A lysine on one of the target's helices offers a binder two things at once: a positive charge to pair with and a long hydrocarbon stem to lean on. It belongs to a SAP domain-containing protein from Bacillus, of which the sequence here may be a single domain. The binder is a nanobody. All structures and binding outcomes that follow are computer predictions, and none is measured.

Target sequence: MAENNQSLQTIEQKALRIFEINRQQAAAEEEKALLKNSIKSAMKENKITEHLLPLDGNSDLKISLNERKTKKVDKEELATDLGISTEAAGKKDVLIKKVEEGRLTHDQFLGYLYEETSEQVQVRKVNA

Starting nanobody: EVQLVESGGGLVQAGGSLRLSCVASGISFGIFEMAWYRQPPGNERDWVATISGGDTDYADSVKGRFTVSRDNAKNTLYLQMNSLEPEDTATYYCWDGFEDIWGQGTLVTVSS

The predicted pose of the binder on its target:
């Protein structure tokens, strides 16, 4: 009884620590996103696309502003044309069923693709 | 549900080549966006290459050295990596852009 209680308390303590670690990771990702946006603004204003910051004797921190192209699906238009919800239009098995039913062709699906171009800040440790 | 499994990573000398594979389980349309990402040690995950509807795009750091391709009959995404450099050392991840899911990663180490 008492030993079983101690084992359960140990499990509970480790689980609580994992939960807190997950919270800390989420908060750190939010802060990193804000910092990157600030860096992007500064780099664009000063027309800088790359900067090296010495980190220690063997490595630098490379800060770069890169262009990235992302292909996206106009899920709202696709959903409207198929008469389904936008959430359903984001599911492969739903779309494959529509193709099997003859309600959507592969060529029609390609017509809903569009390209977005964005600028991304990258902070990377590199060897000196 | 869709799952992605990468393979083909390993140790290779600079100037060498490797071919990574990513096998998708479940149903695939063959035209949905898929991509390769990599995470160098101590760094964030970086985009490497994308394939969608037969169109491909590459990060500047890998253009001319890496080729992404897809075998729709096998539900497999490939990354052919040539002229490897130590800076290519990373864990490589397969990504399904339509459902936003990731594989477990495969480690590539390029020695000088």

Residues are numbered sequentially along each chain, not by an antibody scheme. The lysine is the target's K92, beside a nonpolar patch that includes L95, I96, V99 and F109. The nanobody's CDR1 and CDR3 loops cover this region, while CDR2 and the framework face target strands bearing R68, K71 and R124. A script chooses the edits, all in the nanobody. Each mutant is compared with the parent sequence, the best design so far, which changes only when a mutant improves on it.

The first mutant is S28I+E99W. S28 in CDR1 grazes the target's I96, while E99 in CDR3 lies against the target's K92 and hydrogen-bonds to its backbone. Predicted binding is weaker than that of the parent sequence. No reliable pose emerges, and this pair alone cannot show which edit is responsible.

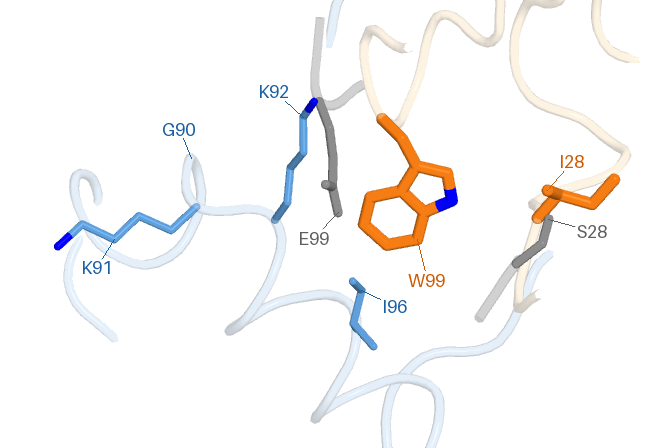
S28I+E99W near the target's K92 and I96, with old side chains in gray, new ones in orange and target residues in blue. Each close-up shows one of several predicted models, with close polar atoms joined by dashes; the description keeps to bonds found in a majority of the models.

I31R+F98E changes two hydrophobic residues. I31 in CDR1 rests on the target's H106, F109 and L110, and F98 in CDR3 sits among its V73, K75, G90, K91, K92 and L95. Modeling suggests that the binder loses much of its affinity. Its placement is uncertain, but putting charges against largely nonpolar surfaces is a likely cost.

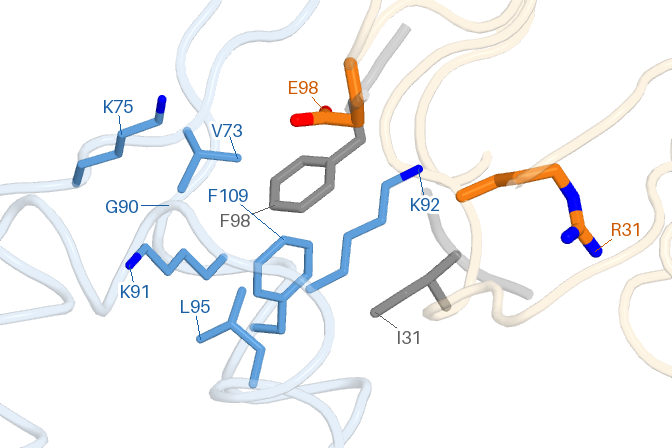
I31R+F98E with the target's V73, K92, L95 and F109.

S28T adds a methyl group to the serine that grazes the target's I96. This binder is predicted to match the parent sequence, which is kept. T28 only brushes the target's K92, probably too lightly to matter. Elsewhere the binder's E33 gains a salt bridge to the target's K72, and S52 a hydrogen bond to its K71 backbone, without evident benefit.

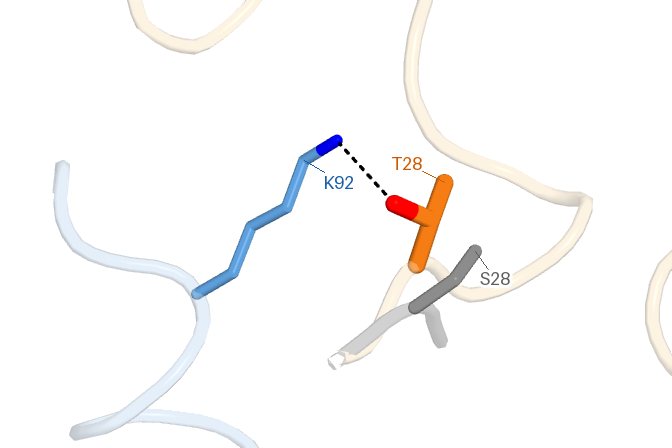
S28T beside the target's K92.

In D57S+E99L, the CDR2 aspartate has only slight contact with the target's K69, and E99 is the glutamate against its K92. Computed binding is far weaker than the parent's. The model finds no dependable pose. Leucine cannot make a side-chain hydrogen bond, which may matter, but the two edits are not separated here.

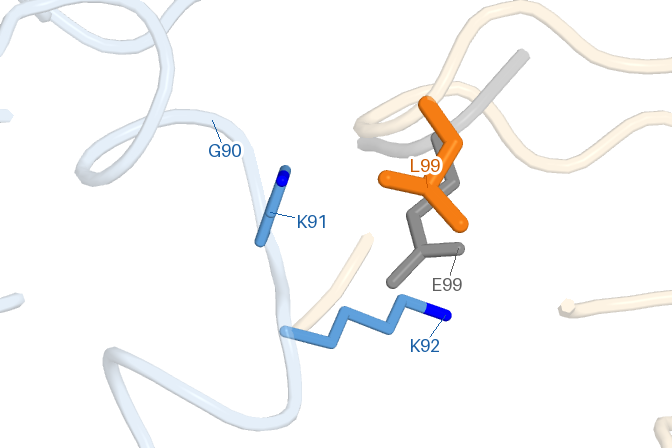
E99L near the target's G90, K91 and K92.

E99W now comes alone, replacing the glutamate that hydrogen-bonds to the target's K92 backbone. The model indicates a loss of affinity, again without a settled pose. This edit therefore suffices for a decline like that of S28I+E99W. A bulky ring appears to be a poor substitute for a carboxylate, which can accept a hydrogen bond and complement nearby lysines.

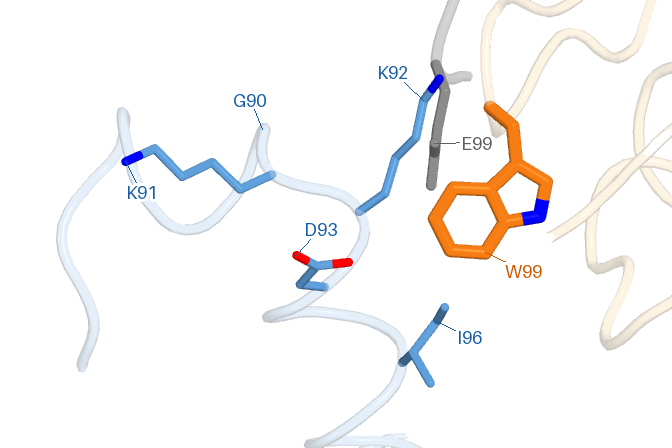
E99W with the target's G90 to D93 and I96.

E33D+E99L shortens a CDR1 glutamate that lightly touches the target's T70 and K71, and replaces the one against its K92. The mutant is expected to underperform the parent sequence. With no trustworthy pose, neither edit can be singled out, although the result fits a preference for glutamate at position 99.

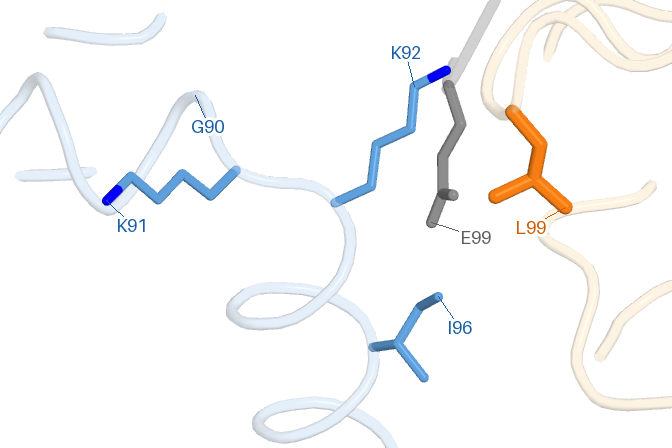
E99L beside the target's K91, K92 and I96.

D57S by itself changes the aspartate at the fringe of the target's K69. Its predicted binding is stronger than the parent's, and it becomes the parent sequence. S57 packs against K69 and hydrogen-bonds to its backbone. The binder's E33 gains bonds to the target's T70 and K72, and W47 meets its E67, while the contacts of I31 with the target's H106 and Y37 with its R68 lapse. A small, neutral hydroxyl probably suits the strand better than a charge near the target's E67. The result also points to E99L as the liability in D57S+E99L.

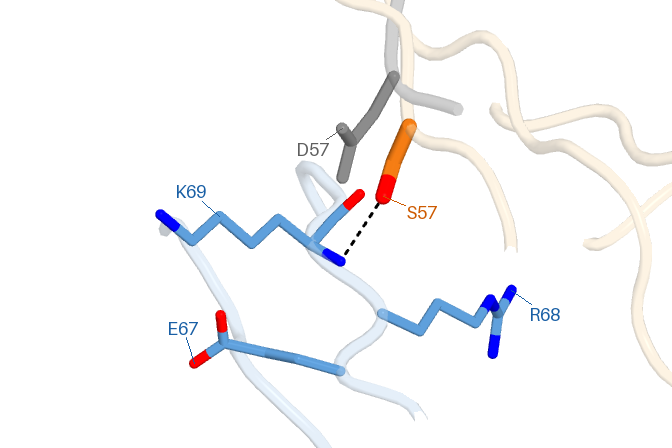
D57S alongside the target's E67, R68 and K69.

T50I+D96Q alters two polar contacts: T50 in CDR2 hydrogen-bonds to the target's R68, and D96 in CDR3 forms a salt bridge with its K92. Modeling suggests a large loss of affinity, and no clear pose is found. Isoleucine lacks the hydroxyl and glutamine the charge, so either edit could deprive a basic side chain of its partner.

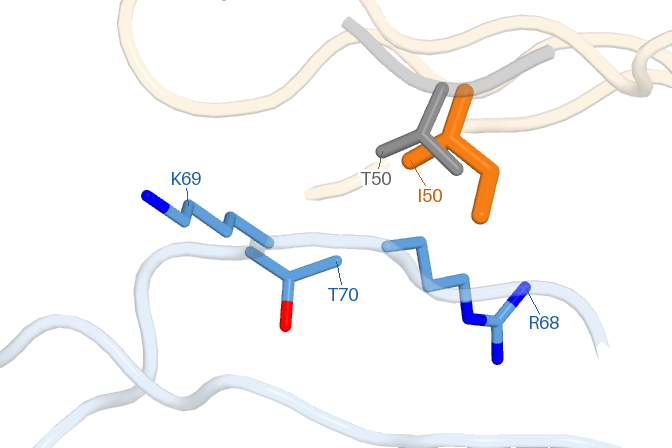
T50I near the target's R68, K69 and T70.

F32Y adds a hydroxyl to a CDR1 ring lying against the target's K92 and F109. The binder is predicted to fall short of the parent sequence. Y32 keeps both contacts. The binder's I31 gains the target's L110 and Y37 regains its R68, while W47 loses its E67. These small shifts do not explain the decline.

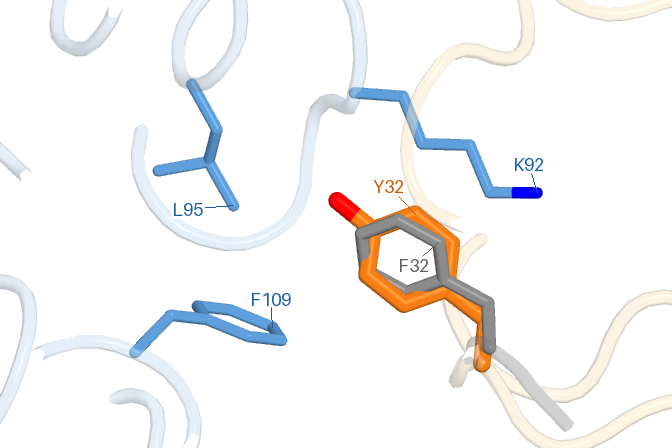
F32Y among the target's K92, L95 and F109.

Y58G+E99L removes a CDR2 ring that skims the target's E67, together with the glutamate at its K92. Binding is computed to be far weaker than the parent's, with no reliable pose. Glycine may loosen the binder's backbone, but E99L is already suspect and could account for the loss.

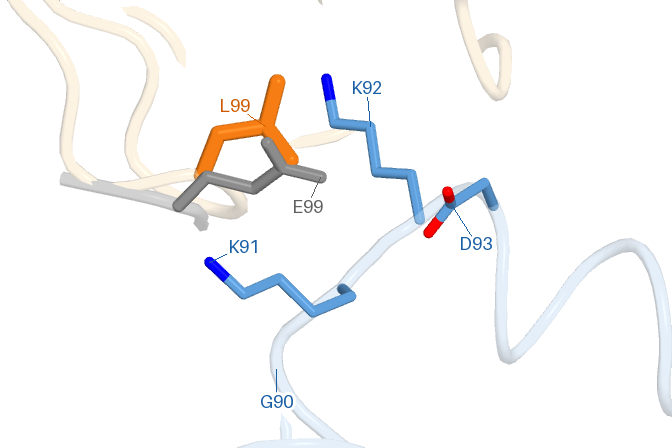
E99L near the target's G90 to D93, with the mutant superimposed on the parent's pose.

I27T+E33Q makes two edits in CDR1. I27 rests on the target's I96, and E33 now forms salt bridges with its R68 and K72 and a hydrogen bond with its T70. Modeled affinity falls. T27 still touches I96, but Q33 merely skirts the target's T70 and K71, and the binder's W47 and T50 lose strand contacts. The missing charge is a plausible cause, though the edit at 27 may contribute.

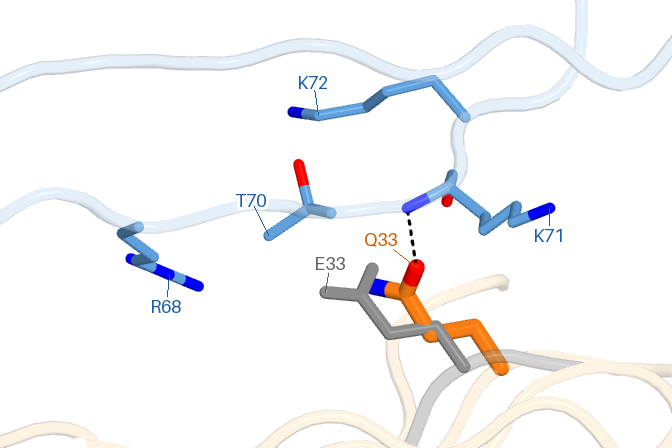
E33Q with the target's R68, T70, K71 and K72.

F29L+E33S replaces a CDR1 ring that in this parent only brushes the target's K92, and the glutamate linking its R68, T70 and K72. The mutant is expected to underperform the parent by a wide margin. L29 remains peripheral, while S33 keeps just a faint contact with the target's K71. Loss of the salt bridges again seems the likelier explanation.

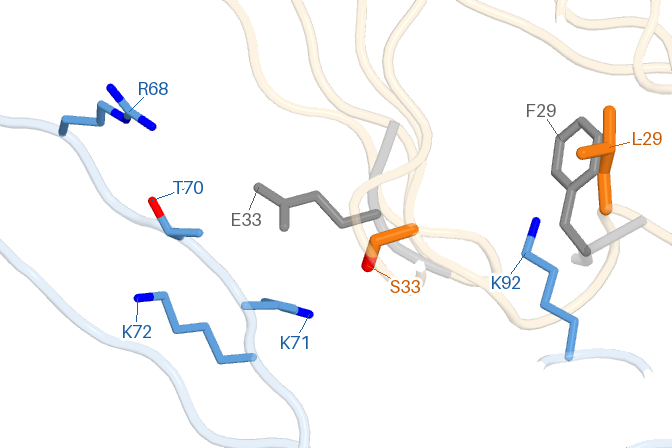
F29L+E33S with the target's R68, T70 to K72, and K92.

E33D alone keeps the charge facing the target's R68 and K72 but shortens the side chain by a carbon. Predicted binding is far weaker than that of the parent sequence. D33 settles against the target's K71 and bonds to its backbone, without the salt bridges, and the binder's W47 and D60 lose strand contacts. Taken with the glutamine and serine mutants, this suggests that position 33 needs both charge and reach.

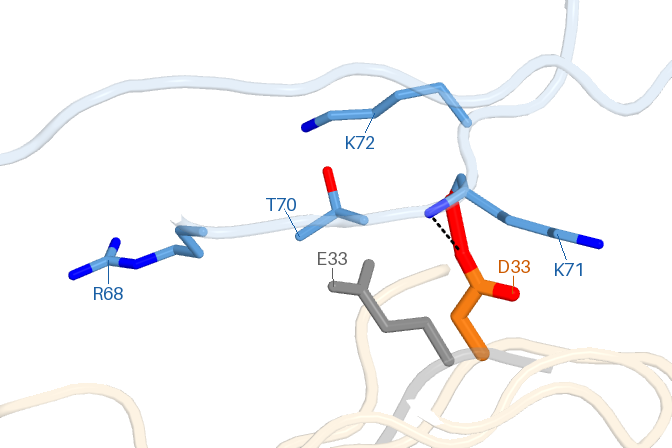
E33D beside the target's R68, T70, K71 and K72.

In I31R+D96Y, the isoleucine touches the target's F109 and the aspartate pairs with its K92. Modeling suggests a steep drop in affinity and leaves the pose unresolved. Arginine probably suits the nonpolar patch poorly, and tyrosine cannot make the salt bridge. Neither is tried alone.

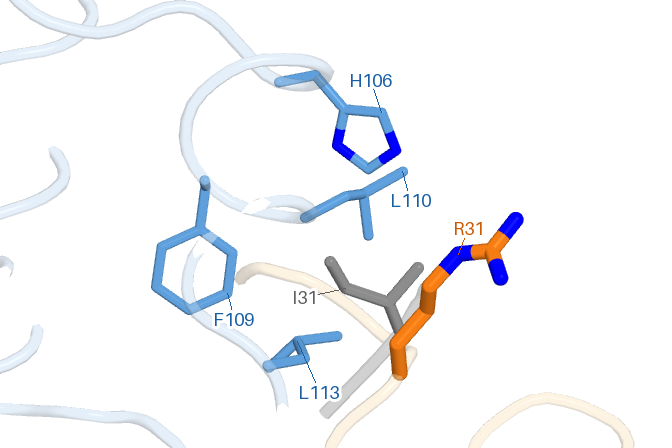
I31R near the target's H106, F109, L110 and L113.

S57N+E99L changes the serine bonded to the target's K69 backbone and the glutamate bonded to its K92 backbone. The binder is predicted to trail the parent sequence badly, and it cannot be placed with confidence. Because every mutant carrying E99L has lost ground, little can be inferred about asparagine at 57.

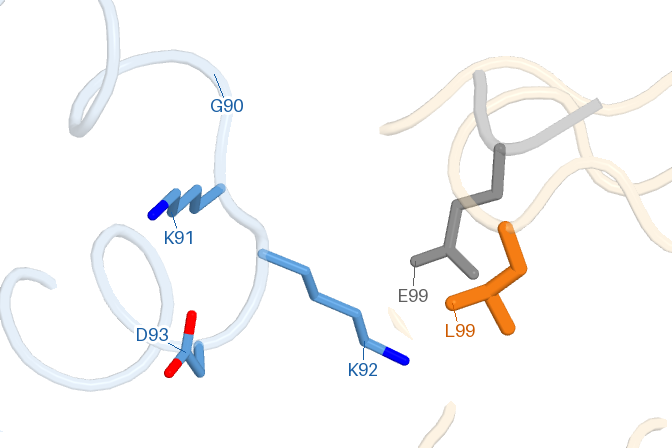
E99L with the target's G90, K91, K92 and D93.

F32Y+G53F edits the ring against the target's K92 and F109, and a CDR2 glycine with no consistent target contact. Computed binding is stronger than the parent's, and both edits are carried forward. Y32 keeps its contacts, and F53 reaches the target's K71, V73, F109 and L113, although the binder's I31 leaves F109. Since F32Y alone is unfavorable in the same parent, the gain is attributable to adding G53F, whose ring probably covers unused hydrophobic surface.

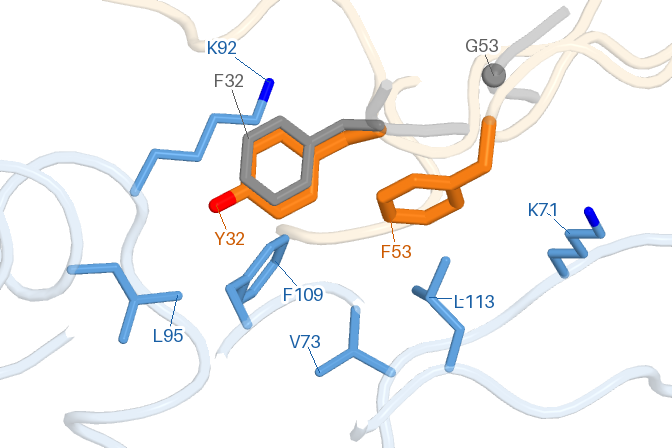
F32Y+G53F among the target's K71, V73, K92, F109 and L113.

Y32F+S52I restores phenylalanine against the target's K92 and F109, and replaces a CDR2 serine that hydrogen-bonds to its K71 backbone. The model indicates a large loss of affinity. F32 keeps its contacts and adds the target's L95. I52 still touches K71 but loses the hydrogen bond, and the binder's E33 parts from the target's T70. Phenylalanine at 32 has served well before, so the lost hydroxyl at 52 is the more likely, though unproven, cause.

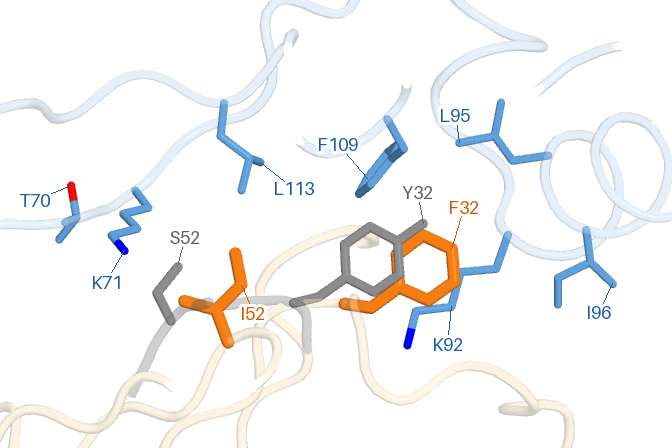
Y32F+S52I with the target's T70, K71, K92, L95 and F109.

S28F+G54D enlarges a serine that now grazes the target's K92 and a CDR2 glycine with no lasting contact. The mutant is predicted to outbind the parent sequence and takes its place. F28 lies among the target's L95, L104, H106 and F109, and D54 forms a salt bridge with its K71. The binder's S25, I27 and I31 gain contacts, while Y32 and F53 give some up. The ring seems to fill a hollow that serine and threonine leave empty, but the new charge pair may share the credit.

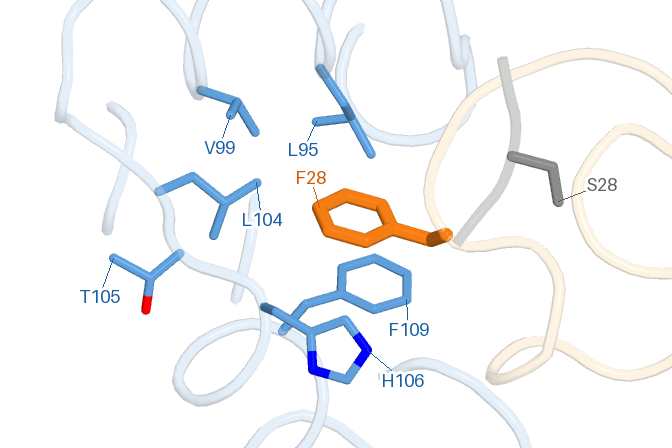
S28F among the target's L95, L104, H106 and F109, with the parent superimposed on the mutant's pose.

I27L+S52N changes an isoleucine lying on the target's I96 and V99, and the serine bonded to its T70 and K71 backbone. Predicted binding is far weaker than the parent's. L27 keeps the same partners, and N52 bonds to the backbone of the target's K69 and K71. The hydrogen bonds from binder positions 52 and 33 to the target's T70 disappear, and F28 leaves its L95. A larger residue at 52 may disturb the fit along the strand, as isoleucine may have done, but I27L cannot be excluded.

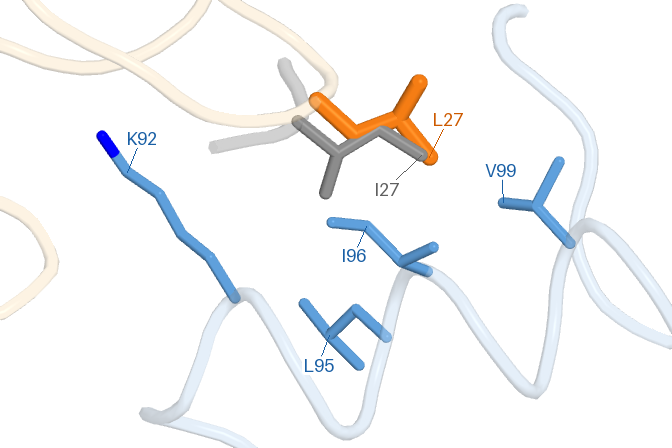
I27L near the target's K92, L95, I96 and V99.

The best design overall carries S28F+F32Y+G53F+G54D+D57S. It is predicted to bind far better than the starting nanobody, with a confidently modeled interface.

Final nanobody: EVQLVESGGGLVQAGGSLRLSCVASGIFFGIYEMAWYRQPPGNERDWVATISFDDTSYADSVKGRFTVSRDNAKNTLYLQMNSLEPEDTATYYCWDGFEDIWGQGTLVTVSS

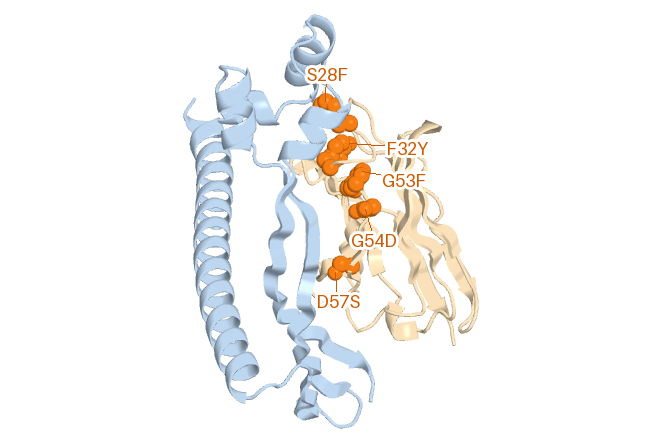
The final complex, with the target in pale blue, the binder in pale orange and the side chains that differ from the start as orange spheres.

The predictions favor a binder that covers the target's nonpolar patch and pairs with the basic residues around it. Hydrophobic side chains at binder positions 27, 28, 31, 53 and 98 cover the patch, with phenylalanines at 28 and 53 occupying room that serine and glycine leave open. The target's K92 is met by an aromatic ring at 32, aspartate at 96 and glutamate at 99.

Along the strand, the favored pattern is a full-length glutamate at binder position 33 for the target's R68 and K72, small hydroxyl-bearing residues at 50, 52 and 57, and aspartates at 54 and 55 for its K71. The framework's E44, D46 and W47 extend the modeled interface, though no mutant tests them.

The predictions most clearly discourage shortening E33 or replacing E99 with a hydrophobic residue. On the weaker evidence of paired edits, they also argue against neutralizing E33 or D96, placing charges at 31 or 98, and enlarging the residues at 50 or 52.